Scientist: The target is the bifunctional 4-hydroxy-2-oxoglutarate aldolase/2-dehydro-3-deoxy-phosphogluconate aldolase from Flavobacteriales.

Target sequence: MKIVQNNIEFILSQHSIIPVVTIDNMNEIAPKINSILDKNIKCIEVTLRTKVAFEAIEFIKKNYGNKICVGIGTVINIEQIHRAVKTGVDFIVSPGISEELTRELINSKIPFIPGIATPSDIILGLGMGLRFFKFFPANLFGGIPALKTYQFVFPNVIFCPTGGINKDSYSEYLELKNVLSVGGSWMMK

Starting minibinder: SSDIEEYEELLRQYPRLERFYRRLKAEIEEEGDDDADDEELIEEVEEAIEELKEEIEELLEEIEQ

In silico complex, binder last:
């Protein structure tokens, strides 16, 4: 198990802040990307919540891929994994975890991180050789106190907390030893 | 302000990449021979660390001015 989750650690180690971005119209792409780059942030996670999402991801990867690491989020089924592979994204994020989804993510050879909220979710991932998880939604499942508890119970697990995090709280999450990156949208406003 | 935030980010990245690099090298050495994908990954990580060191040095020079 030398390379875990198709090398997601390399990405998370280079990007402490990962904006979660939703694109409603293709004309939003340039201003949103430039705003993020102006903050010296070089990684994004684009959600699949809109009809243009896959088109936007392909456009961003093609036109900005040299400047910004591009992830795809809101991946909850196998069809979306297959479509994500065709876009050329740098990593894949799911809001949850299942054995079937994990197996397909491993086979995709793309760096990935599944979402978890509970110890049972973590145990499922550990049984499949995973060690990196999105803690989502962080604010609803105990936030920093939960992650401090997980440090004792799961000492080799690393998290990317996402959900309810803002400009006043993100740095406190990043000080935790079991956190590499923090996701959110506070920088988009 | 953004220079300070950028410096803090670089200082977070450097020890993370160094730990990842050391772990990766150790695991490949334990297996004996590596394949082409492992060697390519090592080179990518080495390049990222070198670029990061250069960015840190450049930013430190700007701060000292």
């Amino acid at each position: 198990m030398k390379i875990v989750q198709n090398n997601i650690e390399f990405i998370l180690s280079q990007h402490s802040i990962i904006p979660v971005v939703t694109i409603d119209n293709m004309n939003e792409i340039a201003p949103k990307i430039n705003s993020i780059l102006d903050k010296n942030i070089k990684c994004i996670e684009v959600t699949l919540r809109t009809k243009v999402a896959f088109e936007a991801i392909e456009f961003i990867k093609k036109n900005y891929g040299n400047k910004i690491c591009v992830g795809i989020g809101t991946v909850i089924n196998i069809e979306q994994i297959h479509r994500a592979v065709k876009t050329g994204v740098d990593f894949i994020v799911s809001p949850g975890i299942s054995e079937e989804l994990t197996r397909e993510l491993i086979n995709s050879k793309i760096p990935f991180i599944p979402g978890i909220a509970t110890p049972s979710d973590i145990i499922l991932g550990l049984g499949m050789g995973l060690r990196f998880f999105k803690f989502f939604p962080a604010n609803l499942f105990g936030g920093i106190p939960a992650l401090k508890t997980y440090q004792f119970v799961f000492p080799n697990v690393i998290f990317c907390p996402t959900g309810g995090i803002n400009k006043d709280s993100y740095s406190e999450y990043l000080e935790l030893k079991n956190v590499l990156s923090v996701g959110g949208s506070w920088m988009m406003k | 302000s953004s220079d300070i935030e950028e410096y803090e980010e670089l200082l977070r990245q450097y020890p993370r990449l160094e730990r990842f690099y050391r772990r990766l090298k150790a695991e490949i050495e334990e297996e004996g021979d590596d394949d082409a994908d492992d060697e390519e990954l090592i080179e990518e990580v080495e390049e990222a660390i070198e670029e990061l060191k250069e960015e840190i040095e450049e930013l430190l020079e700007e701060i000292e001015q």

Colleague: All structures and outcomes here are computed predictions, not measurements.

Scientist: What do the binder substitutions E6I and R16N, both in helix 1, do in the first round?

Colleague: Predicted binding is about unchanged, so the starting design remains the parent. I6 rests against target N40, as the glutamate did. N16 still touches target S13 and L180 but lacks arginine's hydrogen bonds to S16 and the L180 backbone. Binder E9 and Q13 also lose backbone hydrogen bonds, while a new salt bridge from binder E55 to target K42 may compensate.

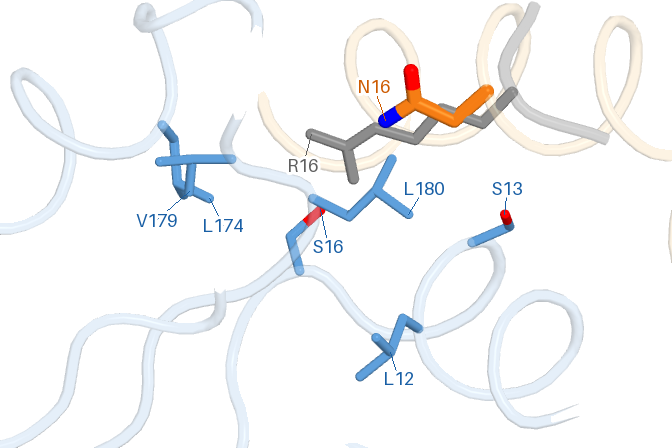
R16N near target S13, S16 and L180, with the old side chain gray, the new one orange and target residues blue. Here and below, any dashes link polar atoms that lie close in one sampled model; the text goes by what most predictions agree on, which may be fewer bonds.

Scientist: What about E27Q, further along helix 1?

Colleague: The predicted effect is positive, and this becomes the parent. The glutamate only grazed the target's first three residues. Glutamine lies against target I3 and hydrogen-bonds to its backbone, perhaps because an amide can donate a hydrogen bond where a carboxylate cannot. Binder F20 also reaches I3.

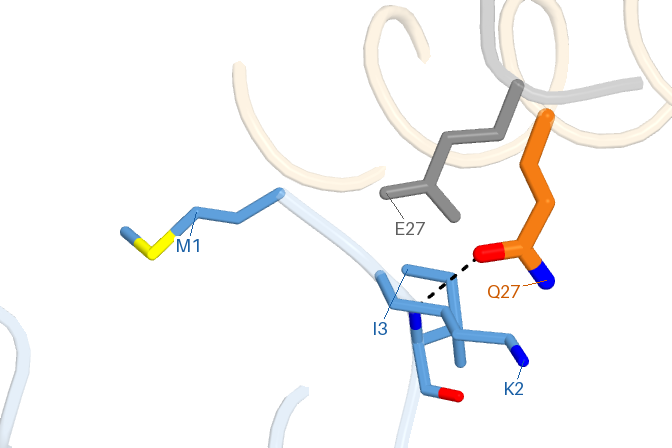
E27Q beside target M1, K2 and I3.

Scientist: And R23F with E44Q, one in each helix?

Colleague: They are predicted to diminish binding sharply, so the parent stays. The model cannot place this variant reliably. In the parent, R23 touches target I3 and forms a salt bridge with target E9, while E44 lies against target F10. Phenylalanine cannot make that bridge, a plausible cost, though either substitution could be responsible.

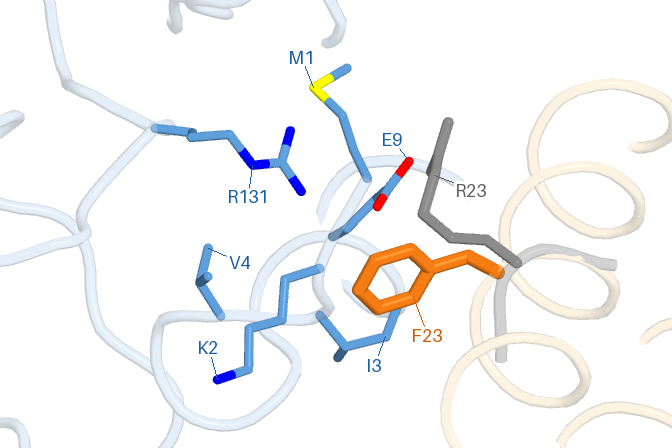
R23F overlaid on the parent's pose, near target I3, E9 and R131.

Scientist: Next come D37E and E44K, both in helix 2.

Colleague: This pair is predicted to boost binding and is carried forward. Position 37 has no lasting target contact either way. K44 keeps the contact with target F10, which lysine's long aliphatic stem may suit. Binder F20, R23 and L41 gain contacts with target N6, and R23 no longer sits near the like-charged target R131. However, F20 loses its contact with I3, and Q27 its hydrogen bond. The credit cannot be divided.

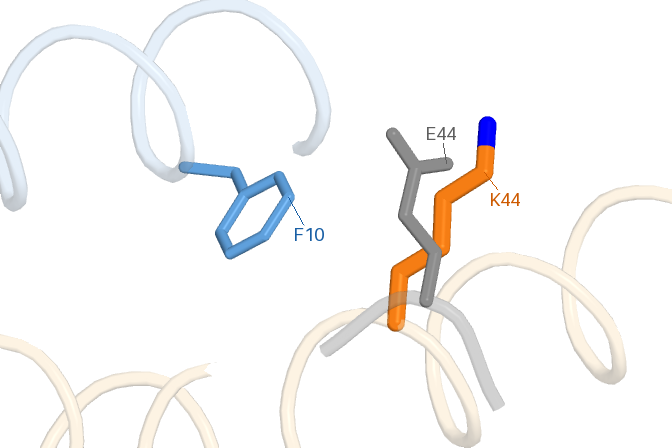
E44K beside target F10.

Scientist: What happens with R12M and L24F in helix 1, plus L41V in helix 2?

Colleague: The predicted effect is strongly negative, and none is kept. No dependable pose emerges. Methionine cannot reproduce R12's hydrogen bond to target S16. Phenylalanine might crowd target N6, which L24 touches, and valine may be too short to reach N6 and F10 as L41 does.

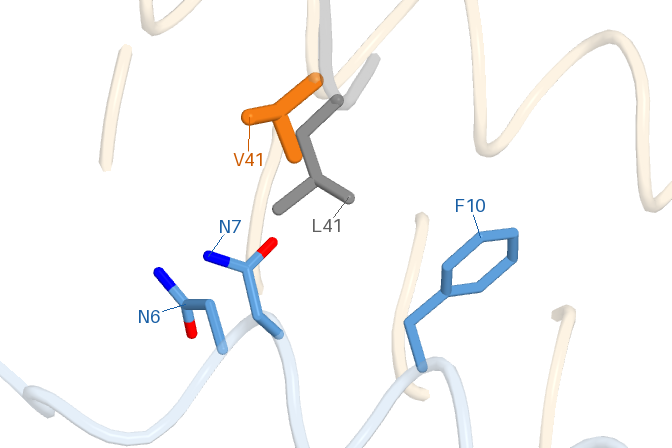
L41V overlaid on the parent's pose, near target N6, N7 and F10.

Scientist: How about E9T and R16W in helix 1, with E31D in the loop?

Colleague: Predicted binding falls steeply, leaving the parent in place. The binder's placement becomes uncertain. In the parent, binder E9 and R16 both hydrogen-bond to target S16. Threonine may not reach it, and tryptophan may be too bulky beside target S13 and L180. E31 only brushes target K2, so it seems a less likely cause.

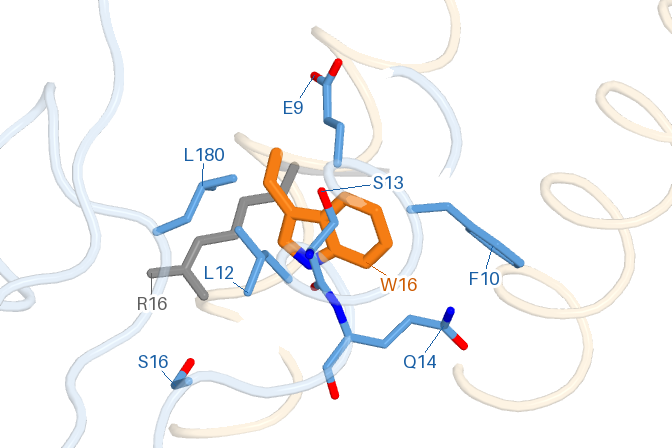
R16W overlaid on the parent's pose, near target S13, S16 and L180.

Scientist: And Q13F with F20L, along helix 1?

Colleague: Together they are predicted to diminish binding greatly, and both are dropped. The pose is unreliable. Phenylalanine cannot make Q13's hydrogen bond to the target Q14 backbone, and leucine offers less surface than the F20 ring, which spans target N6, E9 and F10. Either loss could matter.

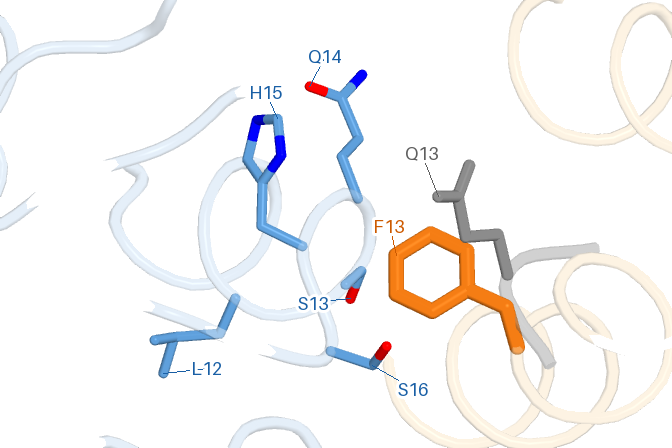
Q13F near target S13, Q14 and H15.

Scientist: What does E6L do alongside A48G in helix 2?

Colleague: The predicted effect is negative and large, so the parent stands. The model finds no convincing placement. E6 only skims target N40, whereas A48 sits against target F10. Glycine removes that methyl group and tends to loosen helices, making it my suspect, though it isn't tested alone.

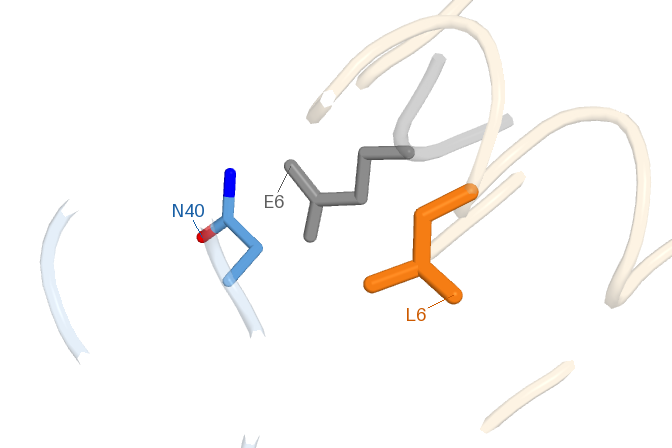
E6L overlaid on the parent's pose, beside target N40.

Scientist: What about Q13D by itself?

Colleague: It is predicted to diminish binding severely and is discarded. This one substitution leaves the pose uncertain. Aspartate is shorter, charged and unable to donate a hydrogen bond, so I infer that the target backbone at Q14 prefers a neutral amide partner.

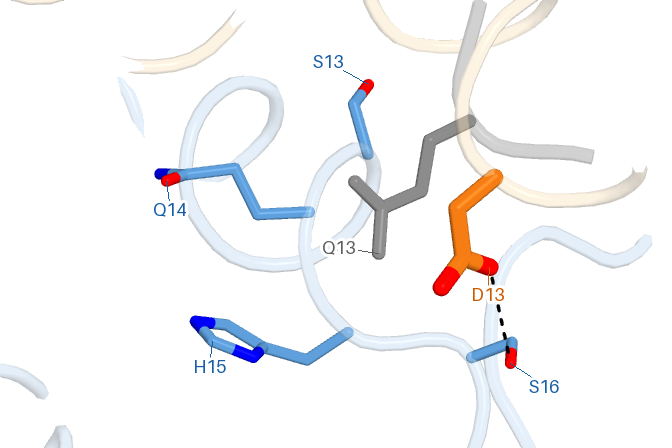
Q13D near target S13, Q14 and H15.

Scientist: And E9T, Q13N and Q27L, all in helix 1?

Colleague: Predicted binding drops a long way, and the parent is retained. There is no trustworthy pose to inspect. Q27 now only grazes target K2, I3 and N6, and asparagine preserves an amide at 13. E9T appears in a second steep decline, hinting that binder E9's hydrogen bonds to target S16 matter, without proving it.

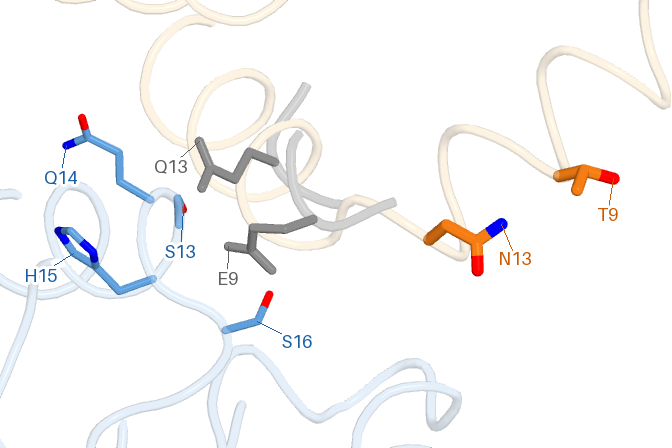
Q13N and E9T overlaid on the parent's pose, near target Q14 and S16.

Scientist: What comes of E6K, R23V and E31R?

Colleague: A strongly negative effect is predicted, so none carries forward. The placement is again doubtful. Valine gives up R23's salt bridge with target E9 and hydrogen bond to N6. Arginine at 31 might also repel target K2, while position 6 has only a glancing contact with N40 to lose.

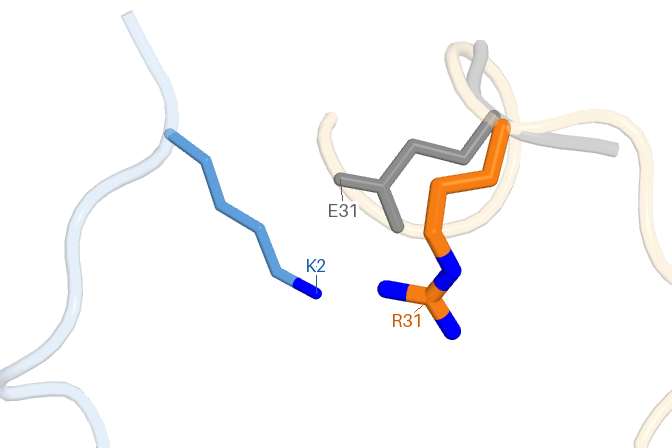
E31R overlaid on the parent's pose, beside target K2.

Scientist: Then R16M with A48S?

Colleague: These are predicted to diminish binding markedly, and the parent holds. M16 keeps touching target S13 and L180 but loses the hydrogen bonds to S16 and L180. Binder E9 packs less against S16, although R12 gains backbone hydrogen bonds to target V179 and L180. Asparagine lost the same bonds at 16 with little net change, so that loss alone is a poor explanation. S48 still meets target F10, and its polar hydroxyl may suit that ring badly.

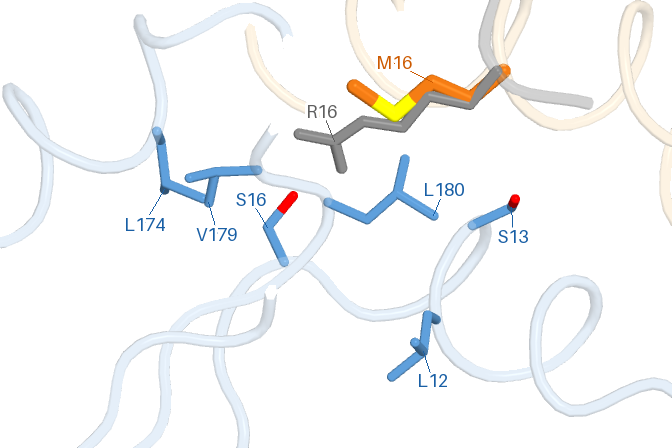
R16M near target S13, S16 and L180.

Scientist: How does R16N fare with I42L in helix 2?

Colleague: The predicted effect is positive, giving a new parent. N16 again keeps the contacts with target S13 and L180 without arginine's hydrogen bonds. Binder R12 now rests on target L174 and hydrogen-bonds to the L174 and V179 backbones, possibly using room freed by the shorter neighbor. Neither residue at 42 has a steady target contact, but leucine could help indirectly.

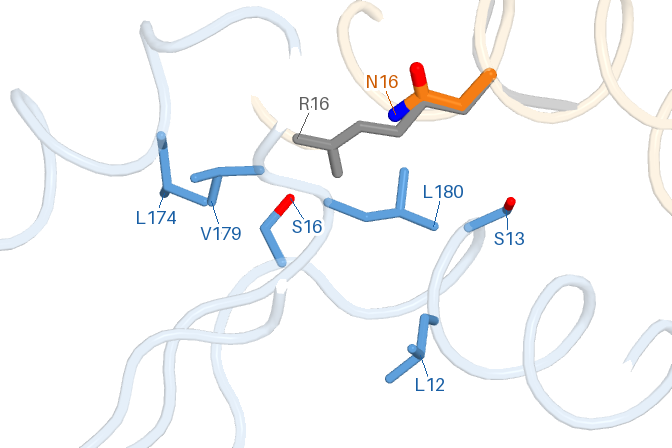
R16N near target S13, L174, V179 and L180.

Scientist: And Q13N with E37D?

Colleague: The predicted effect is neutral, so the parent keeps Q13 and E37. N13 preserves the packing and backbone hydrogen bond at target Q14, supporting the idea that the amide matters more than its length. Position 37 still has no stable contact. Binder R12 loses its backbone hydrogen bonds to target L174, V179 and L180, at no evident net cost.

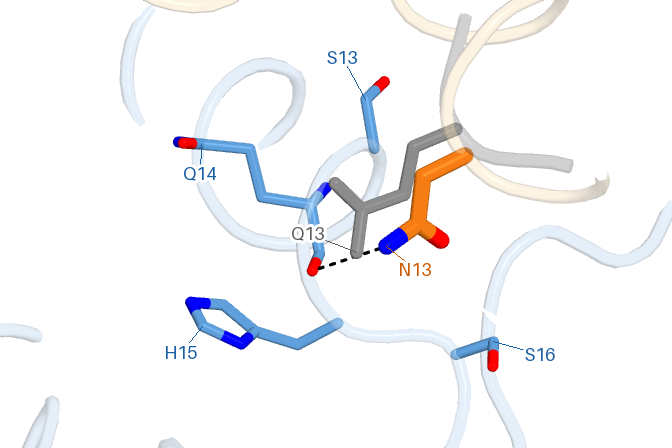
Q13N near target S13, Q14 and H15.

Scientist: What about E6I, with A36P and A48V in helix 2?

Colleague: The trio is predicted to boost binding and is kept. I6 stays against target N40, P36 makes no steady contact, and binder E31 loses touch with target K2. V48 offers target F10 more hydrophobic surface than alanine did, while proline may stabilize the start of the helix. The contacts don't show which substitution helps.

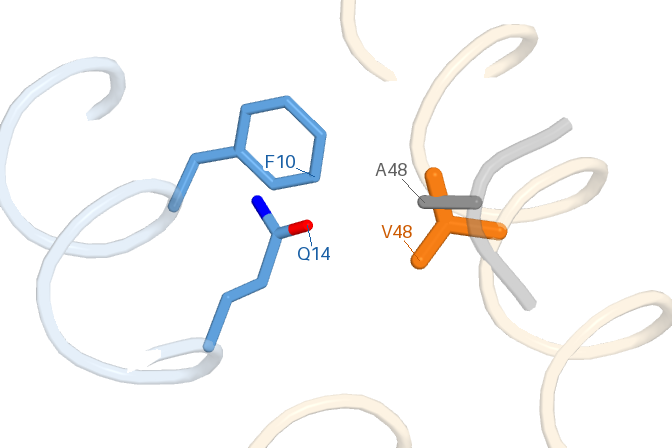
A48V beside target F10 and Q14.

Scientist: Which design is best overall?

Colleague: This last one, with a confidently modelled interface and far better predicted binding than the start. It carries E6I, R16N, E27Q, A36P, D37E, I42L, E44K and A48V.

Final sequence: SSDIEIYEELLRQYPNLERFYRRLKAQIEEEGDDDPEDEELLEKVEEVIEELKEEIEELLEEIEQ

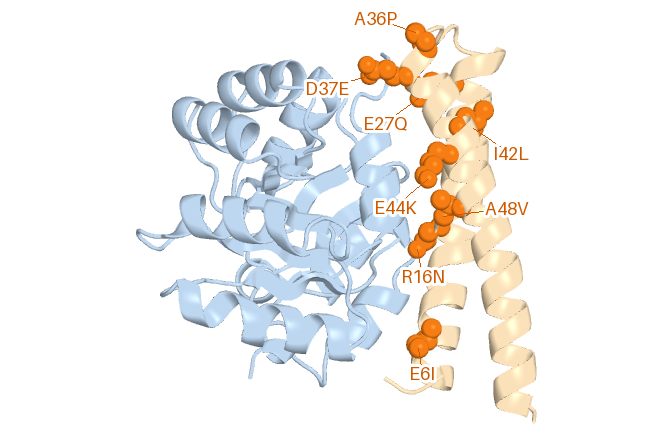
The final complex, with the target pale blue, the binder pale orange and side chains that differ from the start as orange spheres.

Scientist: So what does this target want from a binder?

Colleague: The predictions favor a largely hydrophobic cradle for target F10, built from binder L17, F20, L41, V45, V48 and probably the stem of K44. Around it they favor matched polar partners: binder E9 and R12 for target S16, a neutral amide at 13 for the Q14 backbone, and R23 for target E9 and N6. In the final model, binder D33, D35 and D38 also form salt bridges with target K2, and a compact asparagine fits at 16.

The clearest thing to avoid is aspartate at 13. The predictions also disfavor threonine at 9, hydrophobic replacements for R23, tryptophan or methionine at 16, and glycine or serine at 48, though each of those is seen only alongside other substitutions.